# Fitting a minibinder to a DinB superfamily protein

How do you cover a surface where tyrosines and histidines sit right beside charged side chains? The rings offer area to bury, but burying their charged neighbors costs hydration unless the binder supplies polar partners. That is the problem at this site on a DinB superfamily protein from Paenibacillus.

Target sequence: MNDGQLDEFLLISKHRLVSHYQVKLLSCLQCTSPEMLWDQESEGENCIGSIVLHIIAHVDRNTKRLSNPDTRFNQGIETHFPNEPMSKLELIARVTESFEALGVAIDQSHSKNHSSMYDLYHLVEHTAYHSGQVIDRVQRHAVSICAARAE

Starting minibinder, 93 residues: DDDDEDDDEFEEKIFKLLEKALKKVLKNKDPWDSFFAAMYKIVKLYFKHYGFDWDDDDDLDDEIRERRLRVFERFMRRVMKLLRRLLKEMKLQ

Here is the predicted structure of the unmutated complex.
Amino acid sequence: MNDGQLDEFLLISKHRLVSHYQVKLLSCLQCTSPEMLWDQESEGENCIGSIVLHIIAHVDRNTKRLSNPDTRFNQGIETHFPNEPMSKLELIARVTESFEALGVAIDQSHSKNHSSMYDLYHLVEHTAYHSGQVIDRVQRHAVSICAARAE
Amino acid sequence: DDDDEDDDEFEEKIFKLLEKALKKVLKNKDPWDSFFAAMYKIVKLYFKHYGFDWDDDDDLDDEIRERRLRVFERFMRRVMKLLRRLLKEMKLQ
């Protein structure tokens, strides 16, 4: 892999994560009430806030790994969905801070090693999947609100 | 011999599928979604063929992780070469 190919992949990945998925998540959070963020709609389902915290935990891990590829992490992140209620404004701030730090780390890591491609591809895939869960939850609430008003 | 033929046949099939998917990417309004969606289906098949579960990426042993990184780099090198060729062909319109 030459440096030009790695740089193209890094730019594409940065665009998907920072310019595309961050924007979708923030739009969903703006449309979500503070109560809905931490409401478990069904037993065993993760609430919207826990899914968002799970996303940014993976984002933060990858930011650290991009900055220092030798960083080691505890196991268990794949099943960690913290139910740690906080204000909507605080959650929005955490999302913004995490994705902006990721963008900086991607910019500073160009042409360093091939492990960044693997990690970033996994992160894009993971973020896409969980962002879809958040979007689906928000749309379900919007449909419920519309149905109630029609009555 | 049989193993070599299986790998060659697999590689040919996989990159034909990827080429078809990437041509659709170049026609879409949001090519980024189509690119990663196509890659998702194919990268899982590629890793499985070479003995790895793509979804087992959480805190793997350093030696196993390095093998997976080399497989992914080989795959991505071919992907990016294909993407660059297709982009050039589309610009000649």
């Amino acid at each position: 892999m030459n440096d030009g190919q790695l740089d193209e992949f890094l730019l594409i990945s940065k665009h998907r994560l920072v310019s595309h998925y961050q924007v979708k998540l923030l739009s969903c959070l703006q449309c979500t009430s503070p109560e809905m963020l931490w409401d478990q709609e069904s037993e065993g389902e993760n609430c919207i806030g826990s899914i968002v915290l799970h996303i940014i935990a993976h984002v933060d891990r990858n930011t650290k790994r991009l900055s220092n590829p030798d960083t080691r992490f505890n196991q268990g992140i794949e099943t960690h969905f913290p139910n740690e209620p906080m204000s909507k404004l605080e959650l929005i701030a955490r999302v913004t801070e995490s994705f902006e730090a990721l963008g900086v780390a991607i910019d500073q890591s160009h042409s360093k090693n091939h492990s960044s491609m693997y990690d970033l591809y996994h992160l894009v895939e993971h973020t896409a999947y969980h962002s879809g869960q958040v979007i689906d939850r928000v749309q379900r609430h919007a449909v419920s609100i519309c149905a109630a008003r029609a009555e | 011999d049989d193993d070599d033929e299986d790998d060659d046949e697999f590689e040919e099939k996989i990159f034909k599928l990827l080429e078809k998917a990437l041509k659709k990417v170049l026609k879409n309004k949001d090519p980024w979604d189509s690119f990663f969606a196509a890659m998702y289906k194919i990268v899982k098949l590629y890793f499985k063929h070479y003995g790895f579960d793509w979804d087992d990426d959480d805190d793997l042993d350093d030696e196993i992780r390095e093998r997976r990184l080399r497989v992914f780099e080989r795959f991505m090198r071919r992907v990016m070469k294909l993407l660059r060729r297709l982009l050039k062909e589309m610009k000649l319109q």

All structures and outcomes here are computed predictions about the interface, and none is measured. Substitutions always refer to the binder, and each variant is compared with the template, meaning the best design so far.

## The helices and the target's tyrosines

The M39W, R65H variant is predicted to bind less tightly than the template. The binder's M39 rests on target Y121, while its R65 pairs with target D119 but sits near the target's own R65. The variant has no reliable placement, so crowding by tryptophan and loss of the salt bridge are only possible causes.

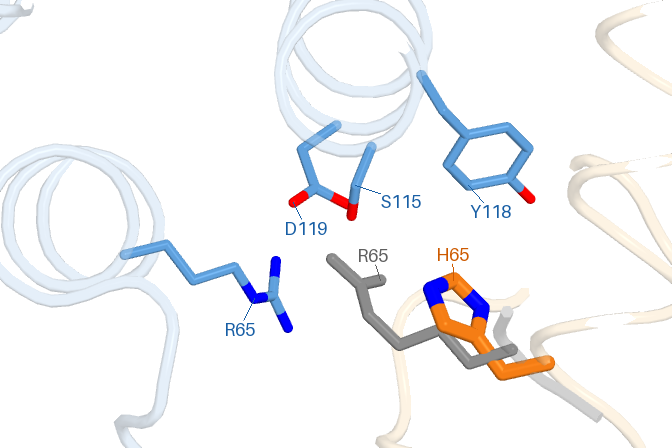
R65H near target R65, Y118 and D119, with the old side chain gray, the new one orange and target residues blue. Throughout, dashed lines are the polar contacts of just the one model drawn; only those that persist from model to model count as bonds in the text.

With V43W and F72L, modeled binding underperforms the template. Binder V43 touches target Y121, and binder F72 lies against target M117, Y118 and Y121. Enlarging one and shrinking the other may spoil this fit, though the resulting pose is uncertain.

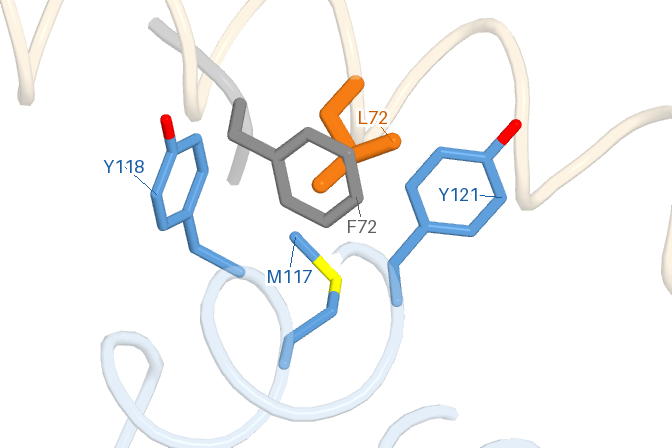
F72L beside target M117, Y118 and Y121.

Next come R65P and R77Y, computed to bind about as strongly as the template, which stays. Proline gives up the bridge to target D119, while tyrosine trades a glancing contact with target M1 for packing on Q5. The binder shifts, and gains and losses elsewhere may cancel.

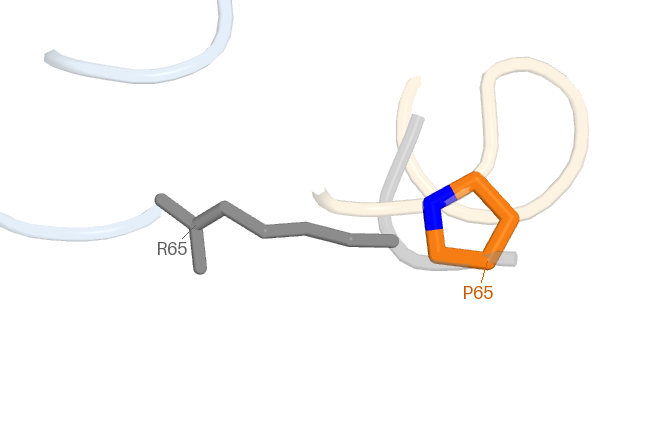
R65P, with the old binder overlaid on the new pose and no target residue close enough to draw.

The prediction is that D33A, D59N and F72Y together weaken binding. They remove the charges that pair binder D33 with target R16 and binder D59 with target R61, and add a hydroxyl to the ring facing target M117. No clear pose emerges to tell these effects apart.

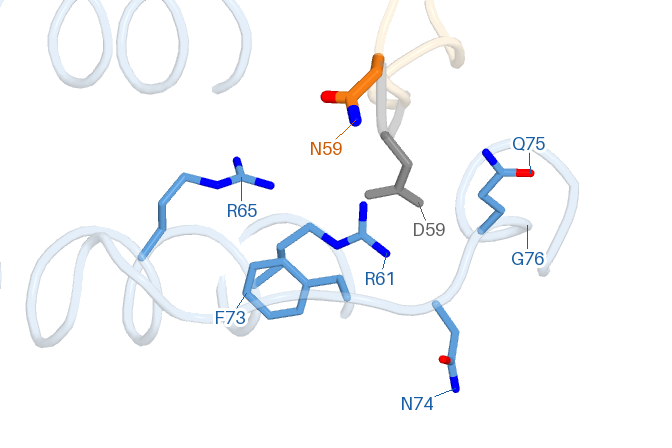
D59N near target R61, R65, F73 and Q75.

## The loops and the start of helix 2

The modeled complex suggests that W32L, W54Y and R65L tighten binding, and this becomes the template. Binder residue 32 moves from target I12 to R16. The smaller ring at 54 leaves target Y121 but keeps Y118, H122 and the hydrogen bond to E125. Binder L65 has no lasting contact, but removes a positive charge near target R65. As the pose shifts, binder D33 gains hydrogen bonds to target H20 and Y21, so the benefit may come from reseating the whole binder.

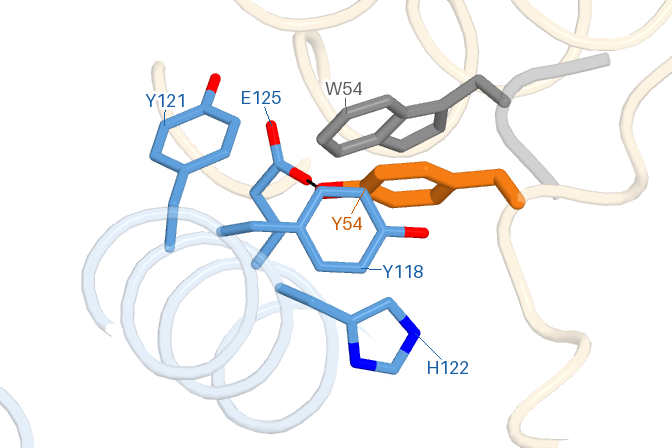
W54Y among target Y118, Y121, H122 and E125.

Combining D30E, F47I and D55S is predicted to be strongly unfavorable. In the template, binder D30 bonds to target R16 and H20, binder F47 meets target Y118, and binder D55 hydrogen-bonds to target H122. Serine would ease repulsion from target E78, but the changes in reach and shape may cost more. The model cannot place this variant with confidence.

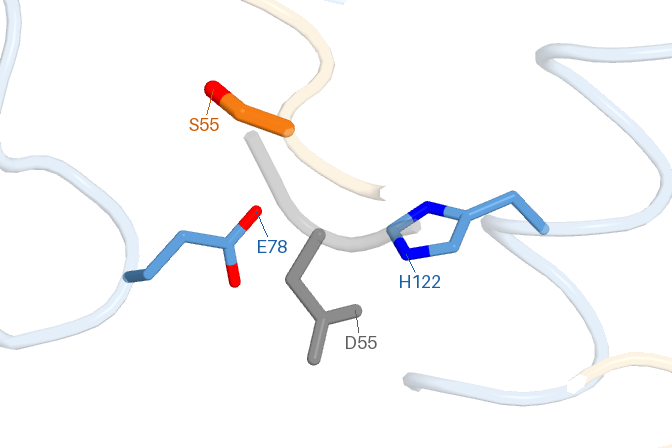
D55S near target E78 and H122.

The L32D, Y54W variant is expected to bind far less tightly, and its pose is unresolved. Aspartate might seem a natural partner for target R16, but it removes the leucine's nonpolar packing there. Tryptophan, which reached target E125 in the starting design, may not suit the shifted arrangement.

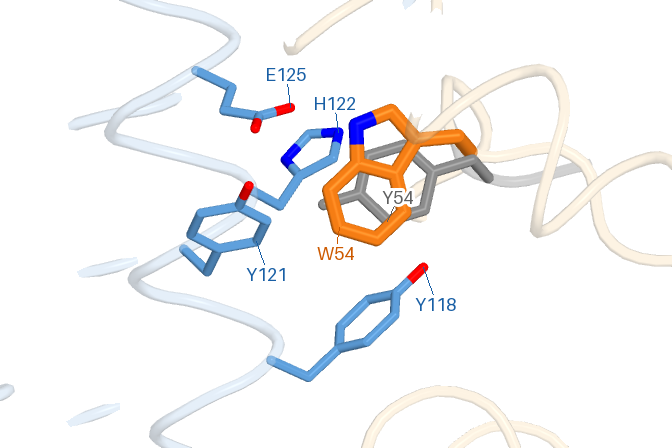
Y54W beside target Y118, H122 and E125.

## Helix 3 and its neighbors

With E73V and M76F, predicted binding outperforms the template, and both carry forward. Valine keeps contact with target H114 without the glutamate's hydrogen bond. Where methionine touched only target Y121, phenylalanine also reaches M1 and F9. Binder F75 and M80 gain contacts with target Y121 and F9 respectively, suggesting a better-filled hydrophobic patch.

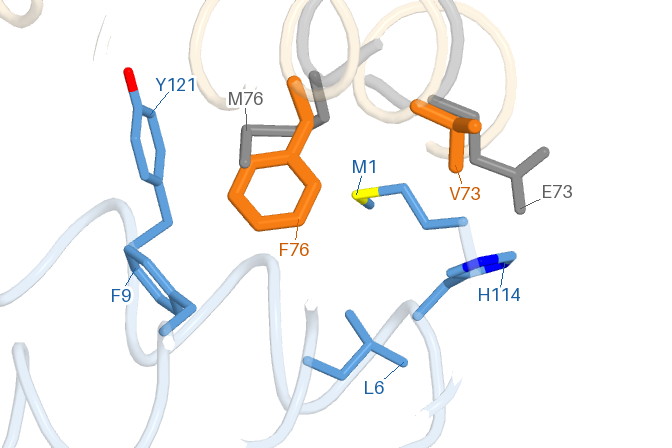
M76F and E73V with target M1, L6, F9, H114 and Y121.

D30Q with F76Y gives much weaker computed binding. Glutamine loses the aspartate's links to target R16 and H20. Tyrosine keeps the same partners as phenylalanine, though binder V79 and M80 lose packing nearby. Either the missing charge or a hydroxyl in a greasy patch could be responsible.

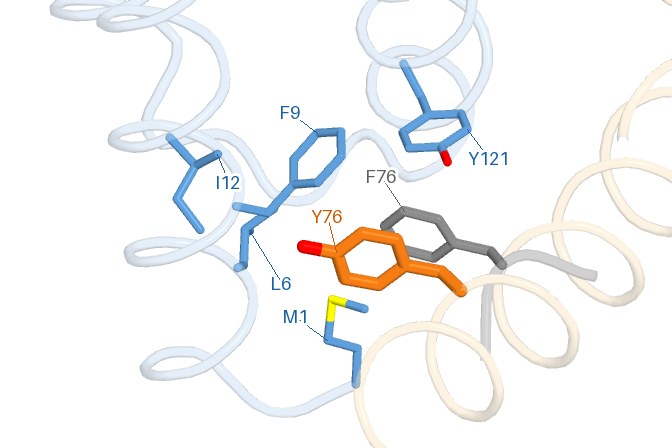
F76Y near target M1, F9 and Y121.

The model has Y54H and F76W weakening binding sharply. Histidine still lies against target Y118 and H122 but loses the hydrogen bond to E125, perhaps because it is too short. Tryptophan retains only target Y121, and the shifted pose breaks the salt bridge between binder D30 and target R16.

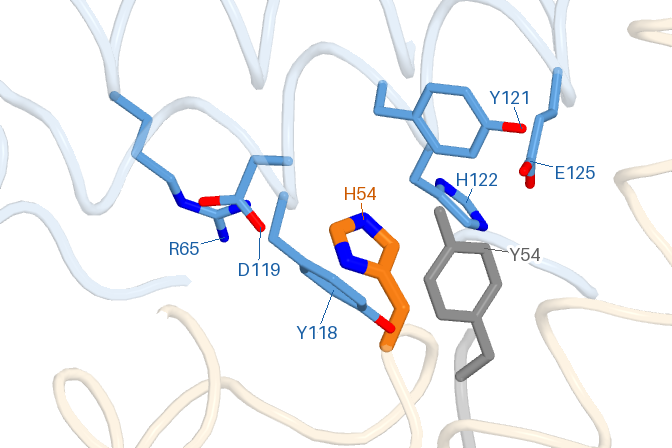
Y54H near target Y118, H122 and E125.

The modeled complex suggests that F36Y, R77E and R84W loosen binding. The binder docks differently, with its residue 36 leaving target V124 and E125 to hydrogen-bond with R16 and H20. Binder residue 77 loses target M1, and 84 loses its salt bridge to target E8. The new hydrogen bonds apparently do not compensate.

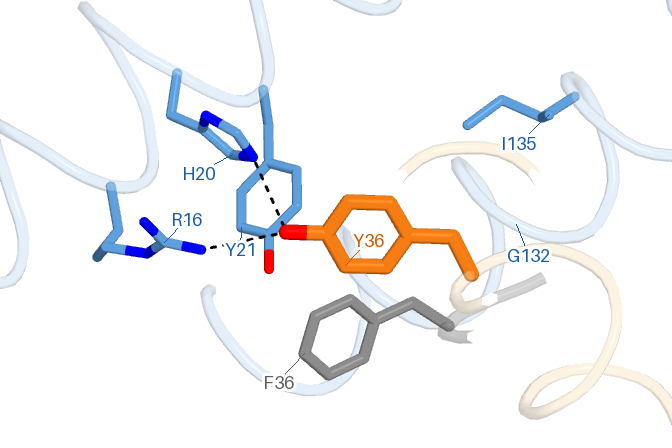
F36Y with target R16, H20, Y21 and I135, the old binder overlaid on the new pose.

## The acidic loop and surrounding helices

F47M with D58E is predicted to be favorable and becomes the template. Methionine only grazes target Y118, where phenylalanine packed against it. Binder residue 58 moves from target Q75 to form salt bridges with R61 and R65, plausibly thanks to glutamate's longer reach. Binder D56 picks up target Q75 and G76, while binder D59 lets go of target R72.

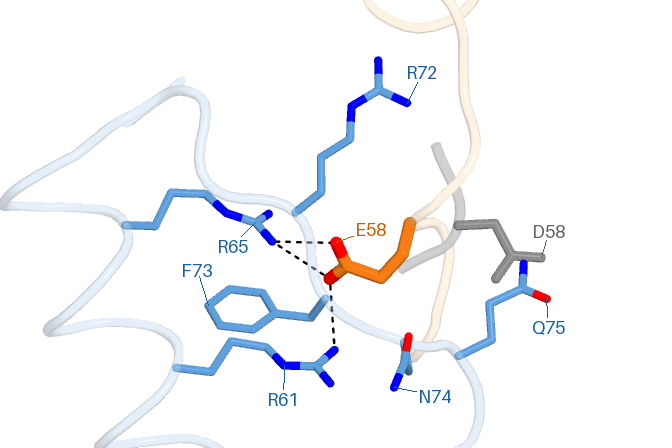
D58E near target R61, R65, F73 and Q75.

The D33N, D59F, V73T variant is modeled as binding far less tightly. Binder D33 bridges target R16 and K24 and hydrogen-bonds to H20 and Y21, whereas asparagine keeps only Y21. Phenylalanine settles against target R72, and threonine scarcely reaches target H114. I suspect the lost charge at 33 most, though it is not tested alone.

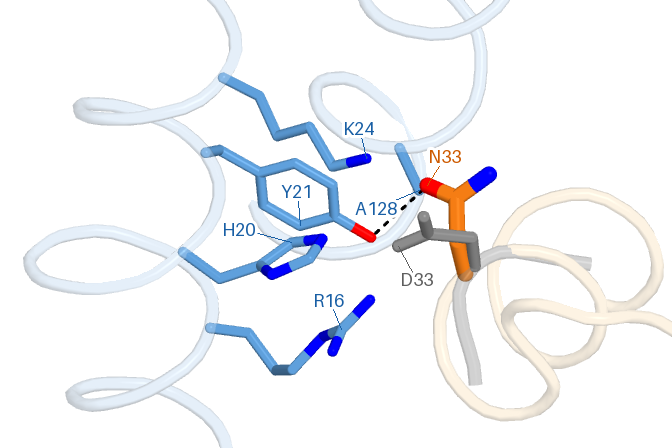
D33N among target R16, H20, Y21 and K24.

With L18M and R77P, computed binding outperforms the template, and both are kept. Binder residue 18, in helix 1, has no consistent target contact either way, and proline touches target M1 just as arginine did. Binder D59 regains its bridge to target R72, and binder E58 hydrogen-bonds to target Q75. The substituted residues' own contacts do not explain the gain.

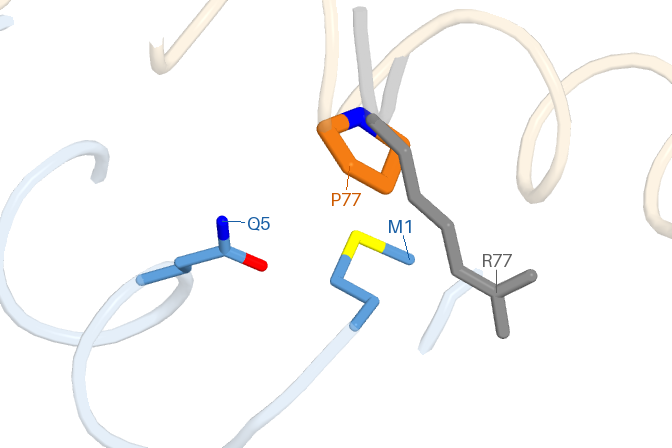
R77P beside target M1 and Q5.

K41I with L83F gives much weaker predicted binding. Isoleucine keeps the contact with target Y129, and phenylalanine adds target F9 to I12. However, binder Y54 loses a backbone hydrogen bond to target H122, and binder D57 loses its bridge to target R65. Extra bulk may be disturbing the fit farther away.

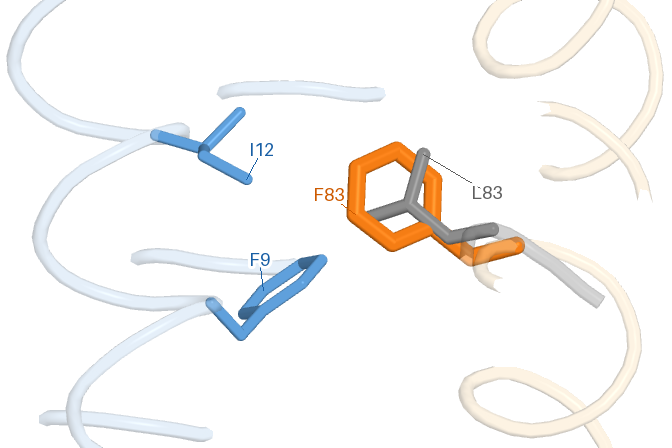
L83F against target F9 and I12.

The prediction is that F36L and F76S greatly weaken binding. One ring covered target V124 and E125, the other M1, F9 and Y121. The smaller replacements probably leave gaps, but no dependable pose is found.

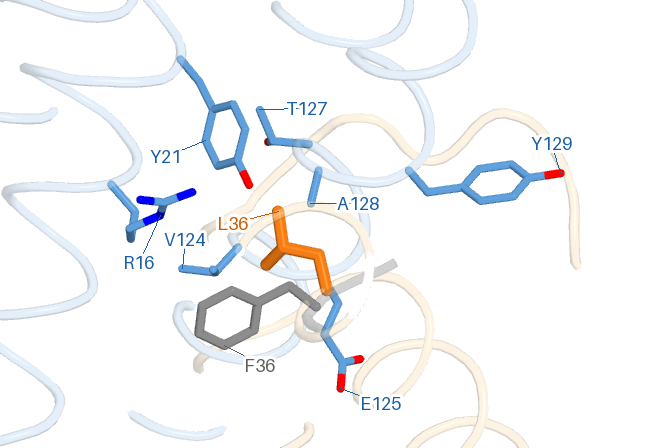
F36L near target V124, E125 and A128, with the variant overlaid on the earlier design's pose.

The modeled complex suggests that L69Y and F75Y loosen binding. Binder residue 69 keeps target H114 and swaps S115 for M117, while 75 nearly loses target Y121. Binder F72 and V73 also lose contacts, so the larger, more polar side chains may unseat helix 3.

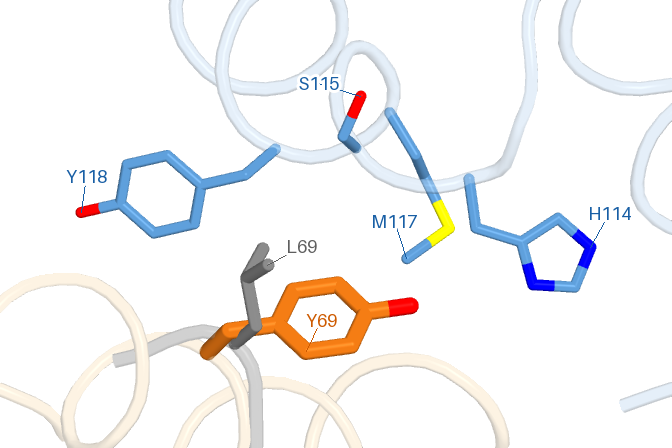
L69Y near target H114, S115, M117 and Y118.

L22R, D57M and E58S together are predicted to be favorable and are kept. Binder residue 22 stays off the interface. Methionine gives up salt bridges to target R61 and R65 but packs against Y118, D119 and H122, with its backbone hydrogen-bonded to R61. Serine loses the hydrogen bond to target Q75 but nestles against N74 and Q75, and binder D59 bonds to the backbone of target F73. Close packing seems able to replace some of this loop's charge.

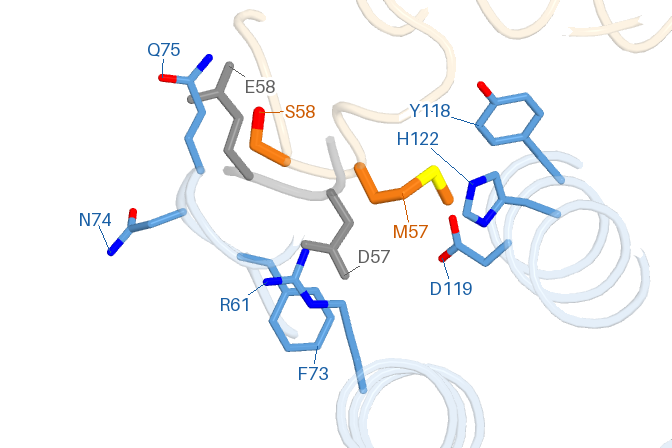
D57M and E58S with target R61, N74, Q75, Y118, D119 and H122.

## The whole interface

That last variant is the best overall, with a confidently modeled interface and much stronger predicted binding than the start. It carries L18M, L22R, W32L, F47M, W54Y, D57M, D58S, R65L, E73V, M76F and R77P.

Final sequence: DDDDEDDDEFEEKIFKLMEKARKKVLKNKDPLDSFFAAMYKIVKLYMKHYGFDYDDMSDLDDEILERRLRVFVRFFPRVMKLLRRLLKEMKLQ

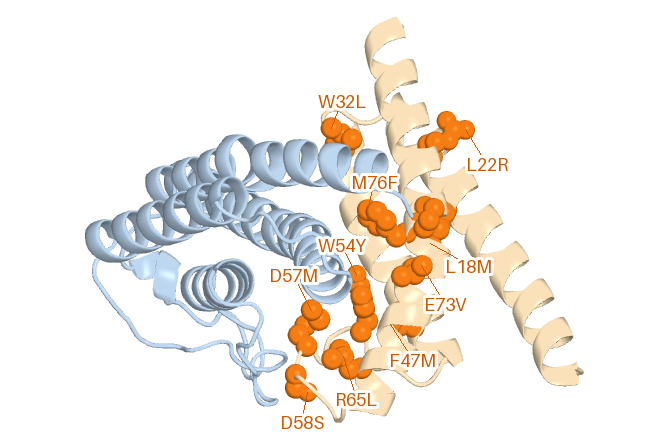
The final complex, with the target pale blue, the binder pale orange and side chains that differ from the start as orange spheres.

Every variant combines substitutions, so preferences at single positions are inferences. The predictions favor a hydrophobic face, with binder F72, F75 and F76 around target Y121, F76 also reaching M1 and F9, and binder F36 on target V124 and E125. Aliphatic side chains suit binder 69 and 73 beside target H114, and 83 beside target I12.

Around that face, they favor aspartates at binder 30 and 33 for target R16 and K24, and arginine at 84 for target E8. In the loop, tyrosine at 54 offers both a ring for target Y118 and H122 and a hydrogen bond to E125. Methionine at 57 adds packing, a small serine fits at 58, and aspartate at 59 pairs with target R65.

The changes to avoid, going by the variants that score lower in prediction, are neutralizing binder 30 or 33, adding hydroxyls to the interface phenylalanines or shrinking those at 36, 72 and 76, and introducing bulkier rings at 39, 43, 69, 76 or 83.